# Fitting a nanobody to an aphid DUF4806 protein

How can a binder cover greasy side chains while satisfying the charged groups beside them? Burying hydrocarbon is generally favorable, but taking water away from a charge is costly unless a polar partner replaces it. A largely helical site on a DUF4806 domain-containing protein from Aphididae poses this problem, mixing methionine, proline and isoleucine with acids and lysines.

Target sequence: MELGQRMENLETQNLSNMQTAANNNENTYHSQDISGLPLNTISDLNEFNQKLSEDETFCNNLINQLTYIGGKHFKAMIKRIMAKLFTDELLKLFSYSGKKGKTKFSDQMICPIIFDAVKKQSKFKNVTQNEMEEVVKYVLAQAPFNIKRLQLK

Starting nanobody: EVQLVESGGGLVQPGGSLRLSCAASGFTYISYFSSWVRQAPGKGLEWVATISLSGAIIDYVDSVKGRFTISRDNAKKSLYLQMNSLRAEDTAVYYCAKPVWNPGKLWLVYRGQGTLVTVSS

Predicted structure:
Amino acid sequence: MELGQRMENLETQNLSNMQTAANNNENTYHSQDISGLPLNTISDLNEFNQKLSEDETFCNNLINQLTYIGGKHFKAMIKRIMAKLFTDELLKLFSYSGKKGKTKFSDQMICPIIFDAVKKQSKFKNVTQNEMEEVVKYVLAQAPFNIKRLQLK
Amino acid sequence: EVQLVESGGGLVQPGGSLRLSCAASGFTYISYFSSWVRQAPGKGLEWVATISLSGAIIDYVDSVKGRFTISRDNAKKSLYLQMNSLRAEDTAVYYCAKPVWNPGKLWLVYRGQGTLVTVSS
């Protein structure tokens, strides 16, 4: 889906002005190591998503850290990013679109950040969102099989 | 309180230029994507352009590609739309739209009151 169609769909679904509680979190700009990775539980991810939504410096630092991971091609970069961010135990709970009772990965705050980090690499500037989404779908689909392989050993 | 205030609209001749601004205040949560949408008289909303937080993702509706440029200044909490080579069909009320990820509610979209652009000879 084109980015513009996604924005129109979101606006159609939520055309009211809604306010959230005020928050005064604009203090300092510091480069910081991002601890607590990989994320292993839904609770860990929810806390991480919330911090990303509240703290622009943290969000920018994460984007830059993920961009630095790099890769030979964009598929390898996404796989490396996903492995840094998430355990297979967490990933098995998701599908990209939320099918078959699984949680929707595309709704997580961290999802567009992964794509932004890839697109910041100049050699990947022309990679489409659909191409990146297919790699994420593949990674999510592999997580249950990776876990089963370890359990059989 | 959340406020989005668009400005910079006006009356302009075909081929002219305008620069729209959107000032945001009162947001607890960052707006990872920021967009311009427009509504021509008697028509529905049409998406115009979107930019990501880092600026690495930018997209436009085909009818404005090469004529409009979206930009943002995160330090000023501001979104801009430079509109060049304006045509009569660009006549519309222009809104900034900011989808915000909100725990428990996923993505919510905030929109201002709009600024009118009229392109007429």

Every structure here is predicted, and every effect comes from a model's rating of the interface rather than from measurement. Numbering runs sequentially along each chain and follows no antibody scheme. Each round tests a change against the working design, the best so far.

## CDR1 beside the acidic stretch

What happens when I30V shortens a side chain in the binder's CDR1? The change is predicted to be harmless, with no gain. Valine keeps the backbone hydrogen bond to target S53 and trades target C59 and M109 for E54 and D55. As the pose shifts, new hydrogen bonds elsewhere may offset the lost packing. The working design keeps I30.

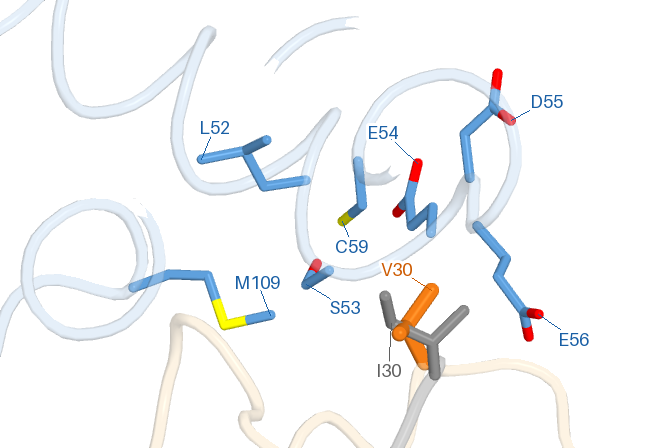
I30V, with the old side chain in gray, the new one in orange and target residues, including S53, C59 and M109, in blue. In every panel, a dashed line is a polar contact in that particular model; the discussion ignores those that don't recur across predictions.

Does removing a methyl group nearby, through T28S, matter? The predicted effect is neutral. Threonine only grazes target E54, and serine only grazes S53 and E54, so there is probably little to lose even though the pose moves. T28 stays.

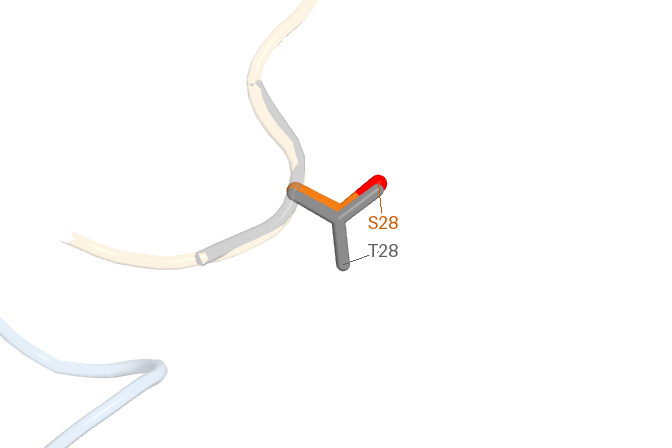
T28S, with the old binder laid onto the new pose and no target residue near enough to draw.

## The loops around target M109 and D116

How does the CDR2 change S52W fare? It is predicted to be very harmful. The small serine hydrogen-bonds to target D116, whereas the tryptophan variant cannot be placed with confidence. Losing the hydroxyl and crowding the site are both plausible causes.

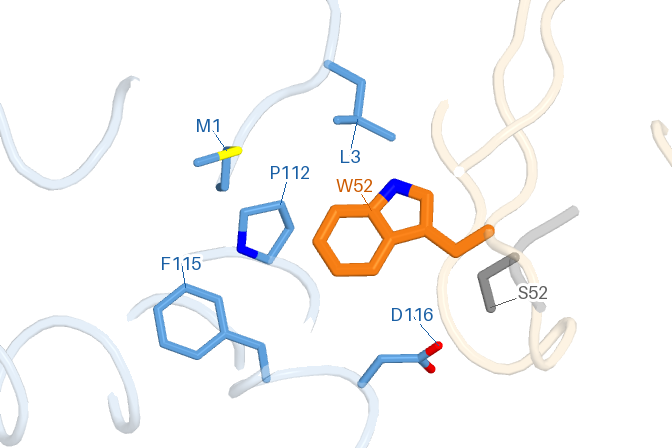
S52W near target P112, F115 and D116.

What does W101T do in CDR3? Severe harm is predicted. Tryptophan lies against target N49, S53 and M109 and hydrogen-bonds to the backbone of D107. With threonine no reliable pose emerges, suggesting that a short side chain cannot span this surface.

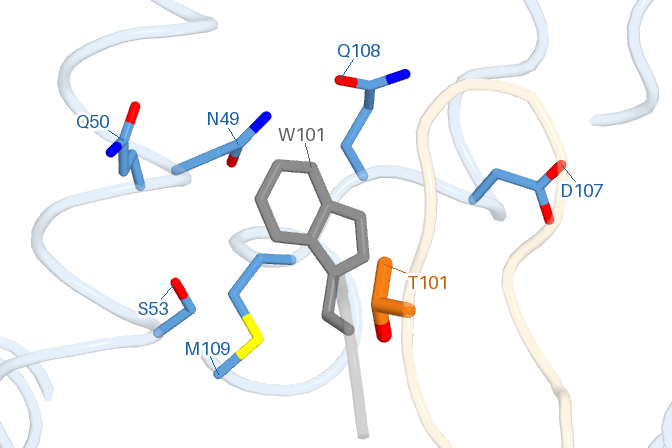
W101T laid onto the earlier design's pose, beside target N49, S53, D107 and M109.

What follows when Y32I puts an aliphatic residue into CDR1? The change is predicted to be harmful. Tyrosine nestles among target C59, I63, M109, P112 and I113 and hydrogen-bonds to D116. Isoleucine retains only C59, M109 and I113, and the shifted binder loses the backbone bond from its I30 to target S53. Greasiness alone appears insufficient.

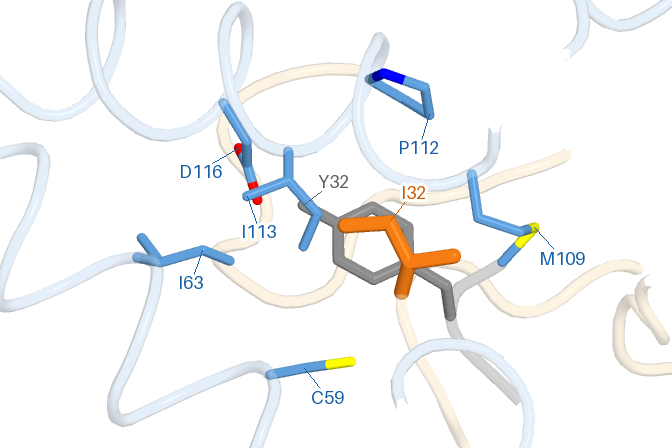
Y32I among target C59, I63, M109, P112, I113 and D116.

And if S52R brings a positive charge to CDR2? This is predicted to be strongly harmful. Arginine could in principle replace serine's hydrogen bond with a salt bridge to target D116, yet no dependable complex results. Together with the tryptophan result, this suggests that the position has room only for something small.

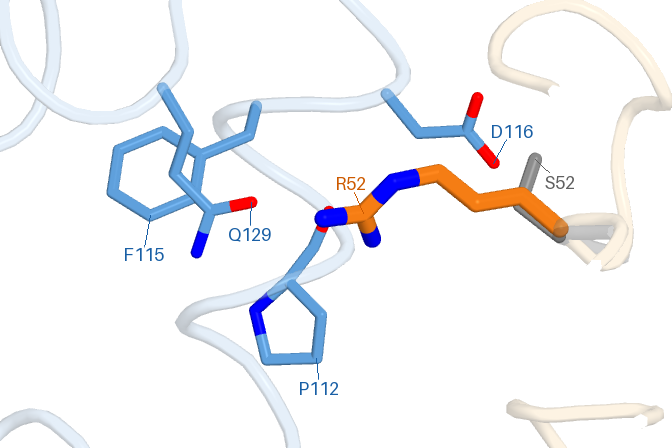
S52R laid onto the earlier design's pose, near target P112, F115, D116 and Q129.

How does Y32S, which offers a hydroxyl without a ring, compare? The prediction is harmful. Of tyrosine's target partners, serine reaches only C59, and binder I30 again loses its bond to target S53. New packing by binder L53 does not make up the difference. The ring probably both covers the nonpolar patch and carries the hydroxyl out to target D116.

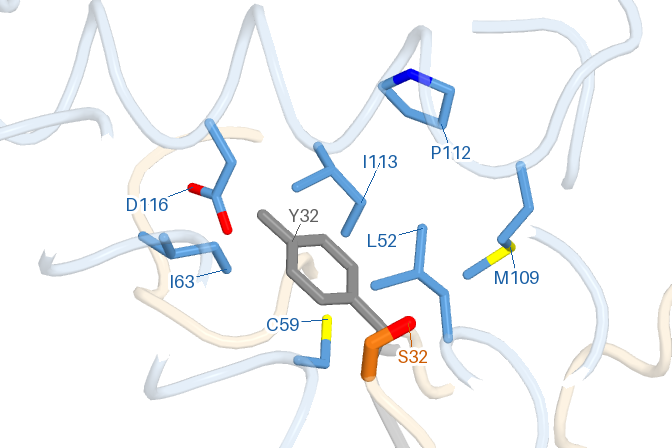
Y32S with target C59, I63, M109, P112 and D116.

What about the next CDR1 position, with F33L? It too is predicted to be harmful. Phenylalanine rests on target P112, while leucine meets M109 instead, and binder Y29 and I30 lose their hold on target S53. The ring may help set the position of the whole loop.

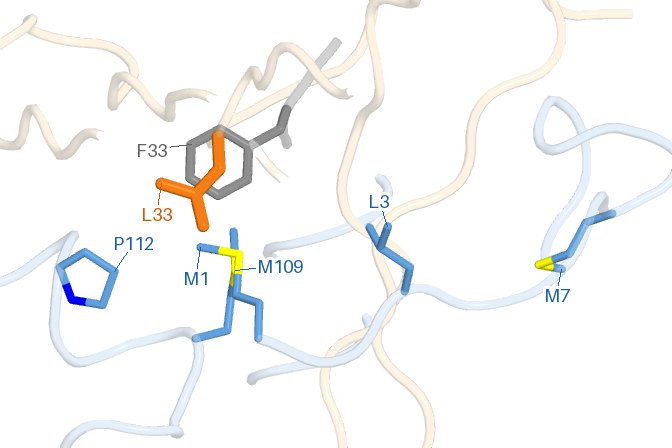
F33L near target M7, M109 and P112.

## CDR2 and CDR3 across the helical face

What is the effect of adding an acid to CDR2 with T50D? It is predicted to be very harmful. Threonine has no lasting target contact, and the variant yields no trustworthy pose, so contacts do not explain the result. One possibility is that a partly buried charge disturbs the loop.

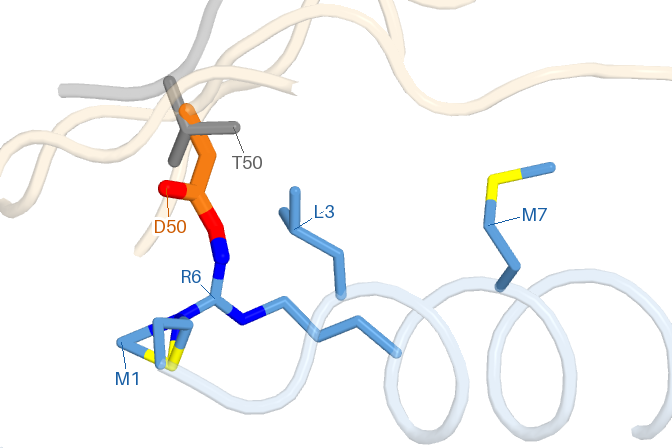
T50D with target M1, L3, R6 and M7.

How does CDR2 respond to the larger side chain of A56L? The predicted harm is large. Alanine sits against target K119 and K120, while the leucine variant has no convincing placement. A space that suits a methyl group may be too shallow for a branched chain.

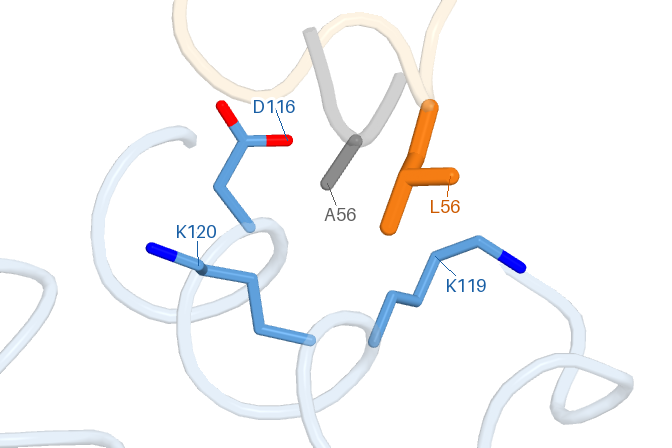
A56L beside target D116, K119 and K120.

Suppose L53T makes the same loop more polar: what then? The change is predicted to be harmful. Leucine leans on target E56 and C59, but threonine merely brushes N60 and D116, and binder Y32 also loses target C59. The shorter side chain probably leaves this edge of the nonpolar patch uncovered.

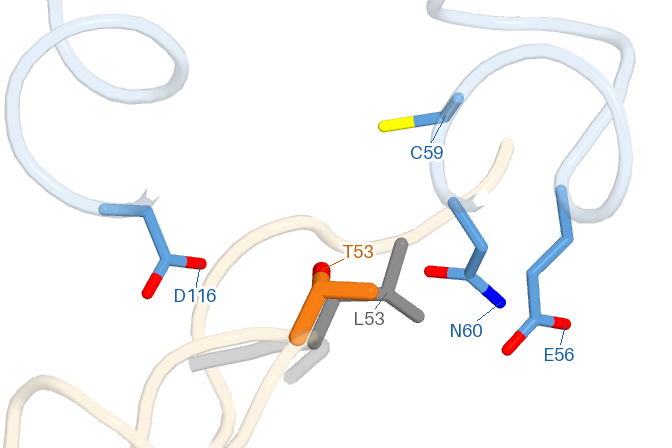
L53T with target E56, C59, N60 and D116.

What comes of placing an amide in CDR3 through W101N? It is predicted to be severely harmful. Asparagine could donate a hydrogen bond, as tryptophan does to target D107, but the complex is no longer modelled with confidence. Both small polar replacements point to a need for the indole's reach and broad face. The working design is still the starting sequence.

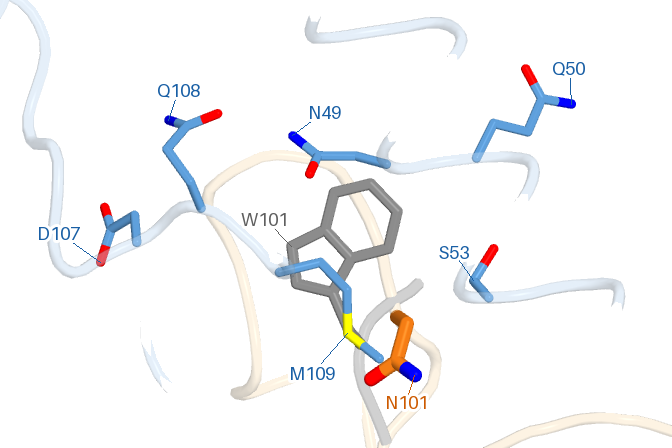
W101N near target N49, S53, D107 and M109.

## The rim near target E54 and D107

What does exchanging a CDR1 ring for a charge, Y29K, bring? The change is predicted to be helpful. The pose shifts, but lysine touches target S53 and E54 just as tyrosine does, so contacts alone do not explain the gain. Attraction to this acidic stretch is a reasonable inference, although no salt bridge is seen. K29 enters the working design.

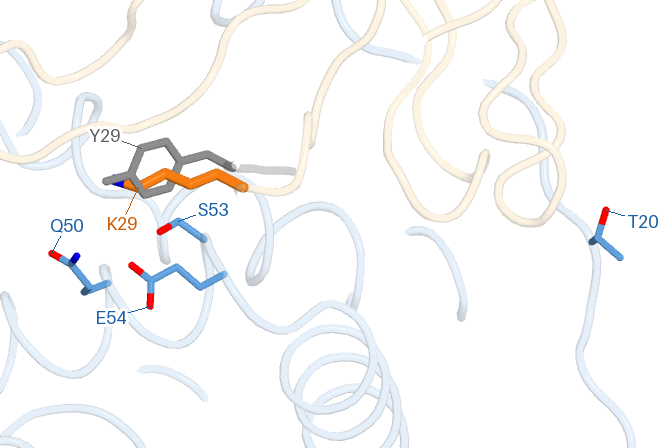
Y29K beside target Q50, S53 and E54.

With K29 in place, how does L106F in CDR3 fare? It is predicted to be harmless but no improvement. Leucine touches target D107, whereas phenylalanine finds no consistent partner, suggesting that this contact contributes little. L106 is retained.

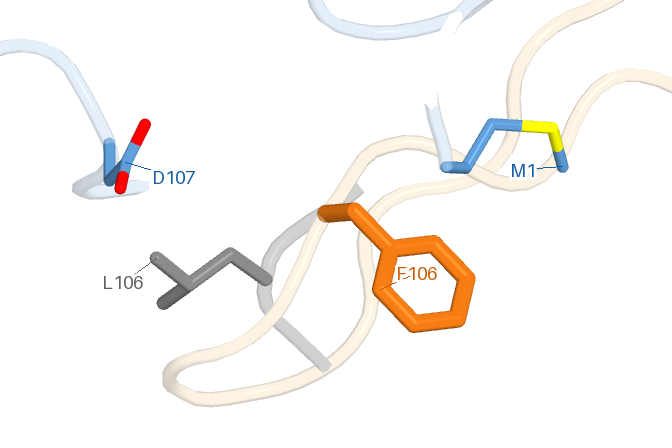
L106F with target M1 and D107.

## Around target D116 and the base of CDR3

What happens when A56G strips a methyl group from CDR2? A harmful effect is predicted. Glycine gains a backbone hydrogen bond to target D116 but gives up alanine's packing against K119 and K120, and binder L106 leaves target D107. Given the leucine result, alanine seems to offer contact without crowding, and it stays.

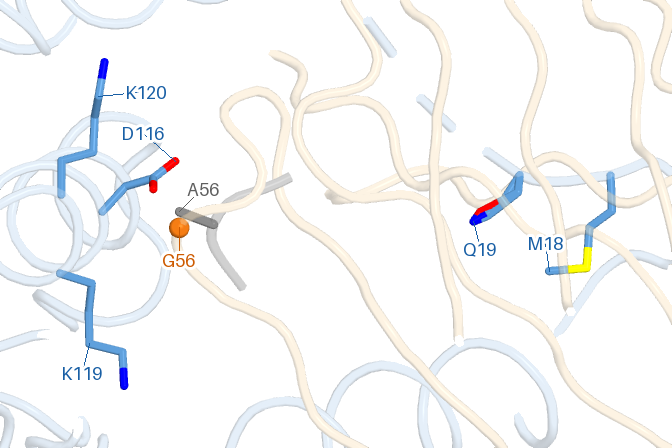
A56G near target D116, K119 and K120.

How does CDR1 take the long, charged side chain of Y32R? This is predicted to be very harmful. Arginine might pair with target D116, but it would also bring charge to the nonpolar patch that tyrosine covers, and no credible pose is found. All three replacements suggest that the ring and hydroxyl work best together, so Y32 remains.

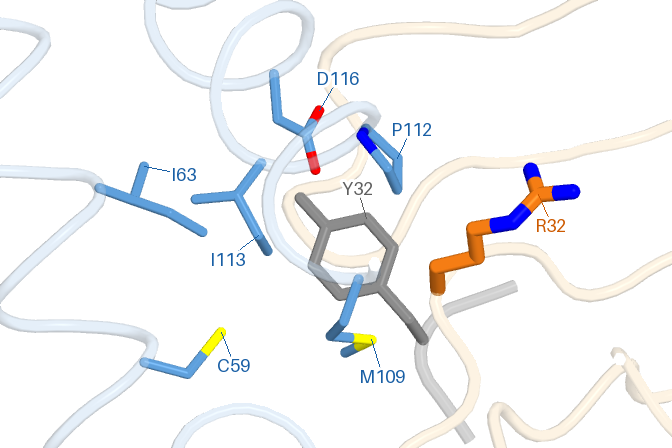
Y32R among target C59, I63, M109, I113 and D116.

What does P99H do at the base of CDR3? It is predicted to be very helpful. Neither residue makes sustained contact with the target, so direct contacts do not explain the gain. The pose shifts, and releasing proline's backbone constraint may let the loop settle differently. H99 joins the working design.

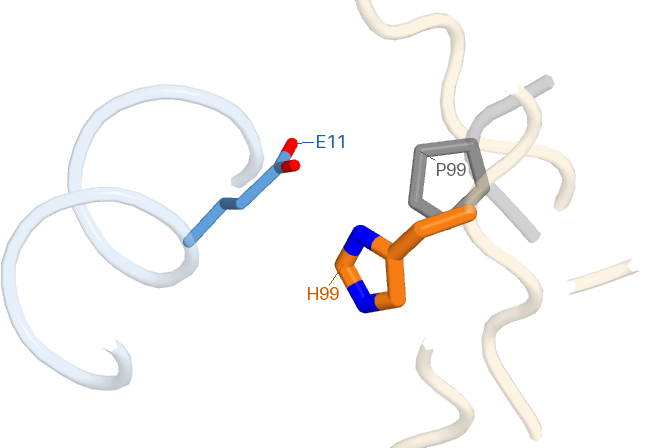
P99H with target E11.

## The whole interface

The best design overall carries Y29K and P99H, and its predicted interface is confident and far better than the starting one.

Final sequence: EVQLVESGGGLVQPGGSLRLSCAASGFTKISYFSSWVRQAPGKGLEWVATISLSGAIIDYVDSVKGRFTISRDNAKKSLYLQMNSLRAEDTAVYYCAKHVWNPGKLWLVYRGQGTLVTVSS

Most original contacts persist, and the binder covers more of the target's N-terminal region. Framework V37 and W47 meet target L10 and N14, respectively. Binder I57 and D59 touch target M18, while binder I58 forms a backbone hydrogen bond with target Q19. These additions cannot be assigned to either change alone.

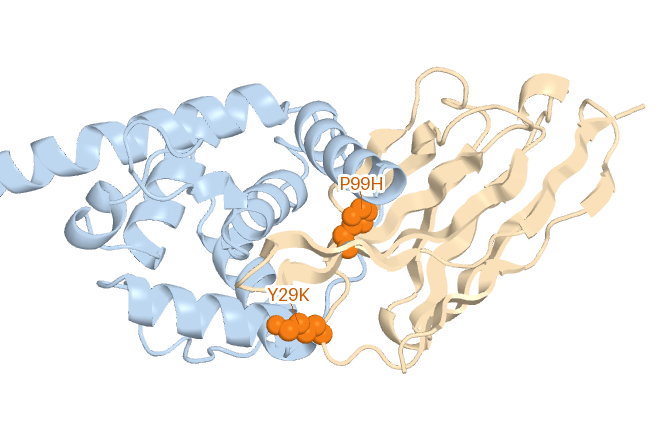
The final complex, with the target in pale blue, the binder in pale orange and the side chains from Y29K and P99H as orange spheres.

What, then, does this target want from a binder? The predictions favor an aromatic core: Y32 covering the nonpolar patch and reaching target D116, F33 on target P112, and W101 stretching from target N49 to D107. In CDR2 they favor a small hydrogen-bonding S52, a hydrophobic L53 and just a methyl group at position 56. They also favor lysine at binder position 29, beside target E54, and histidine at 99, whose benefit appears indirect.

Binder positions 28, 30 and 106 tolerate the modest changes tried. The predictions argue against bulk at 52 or 56, glycine at 56, an acid at 50, a short polar residue at 53, and giving up any of the core rings.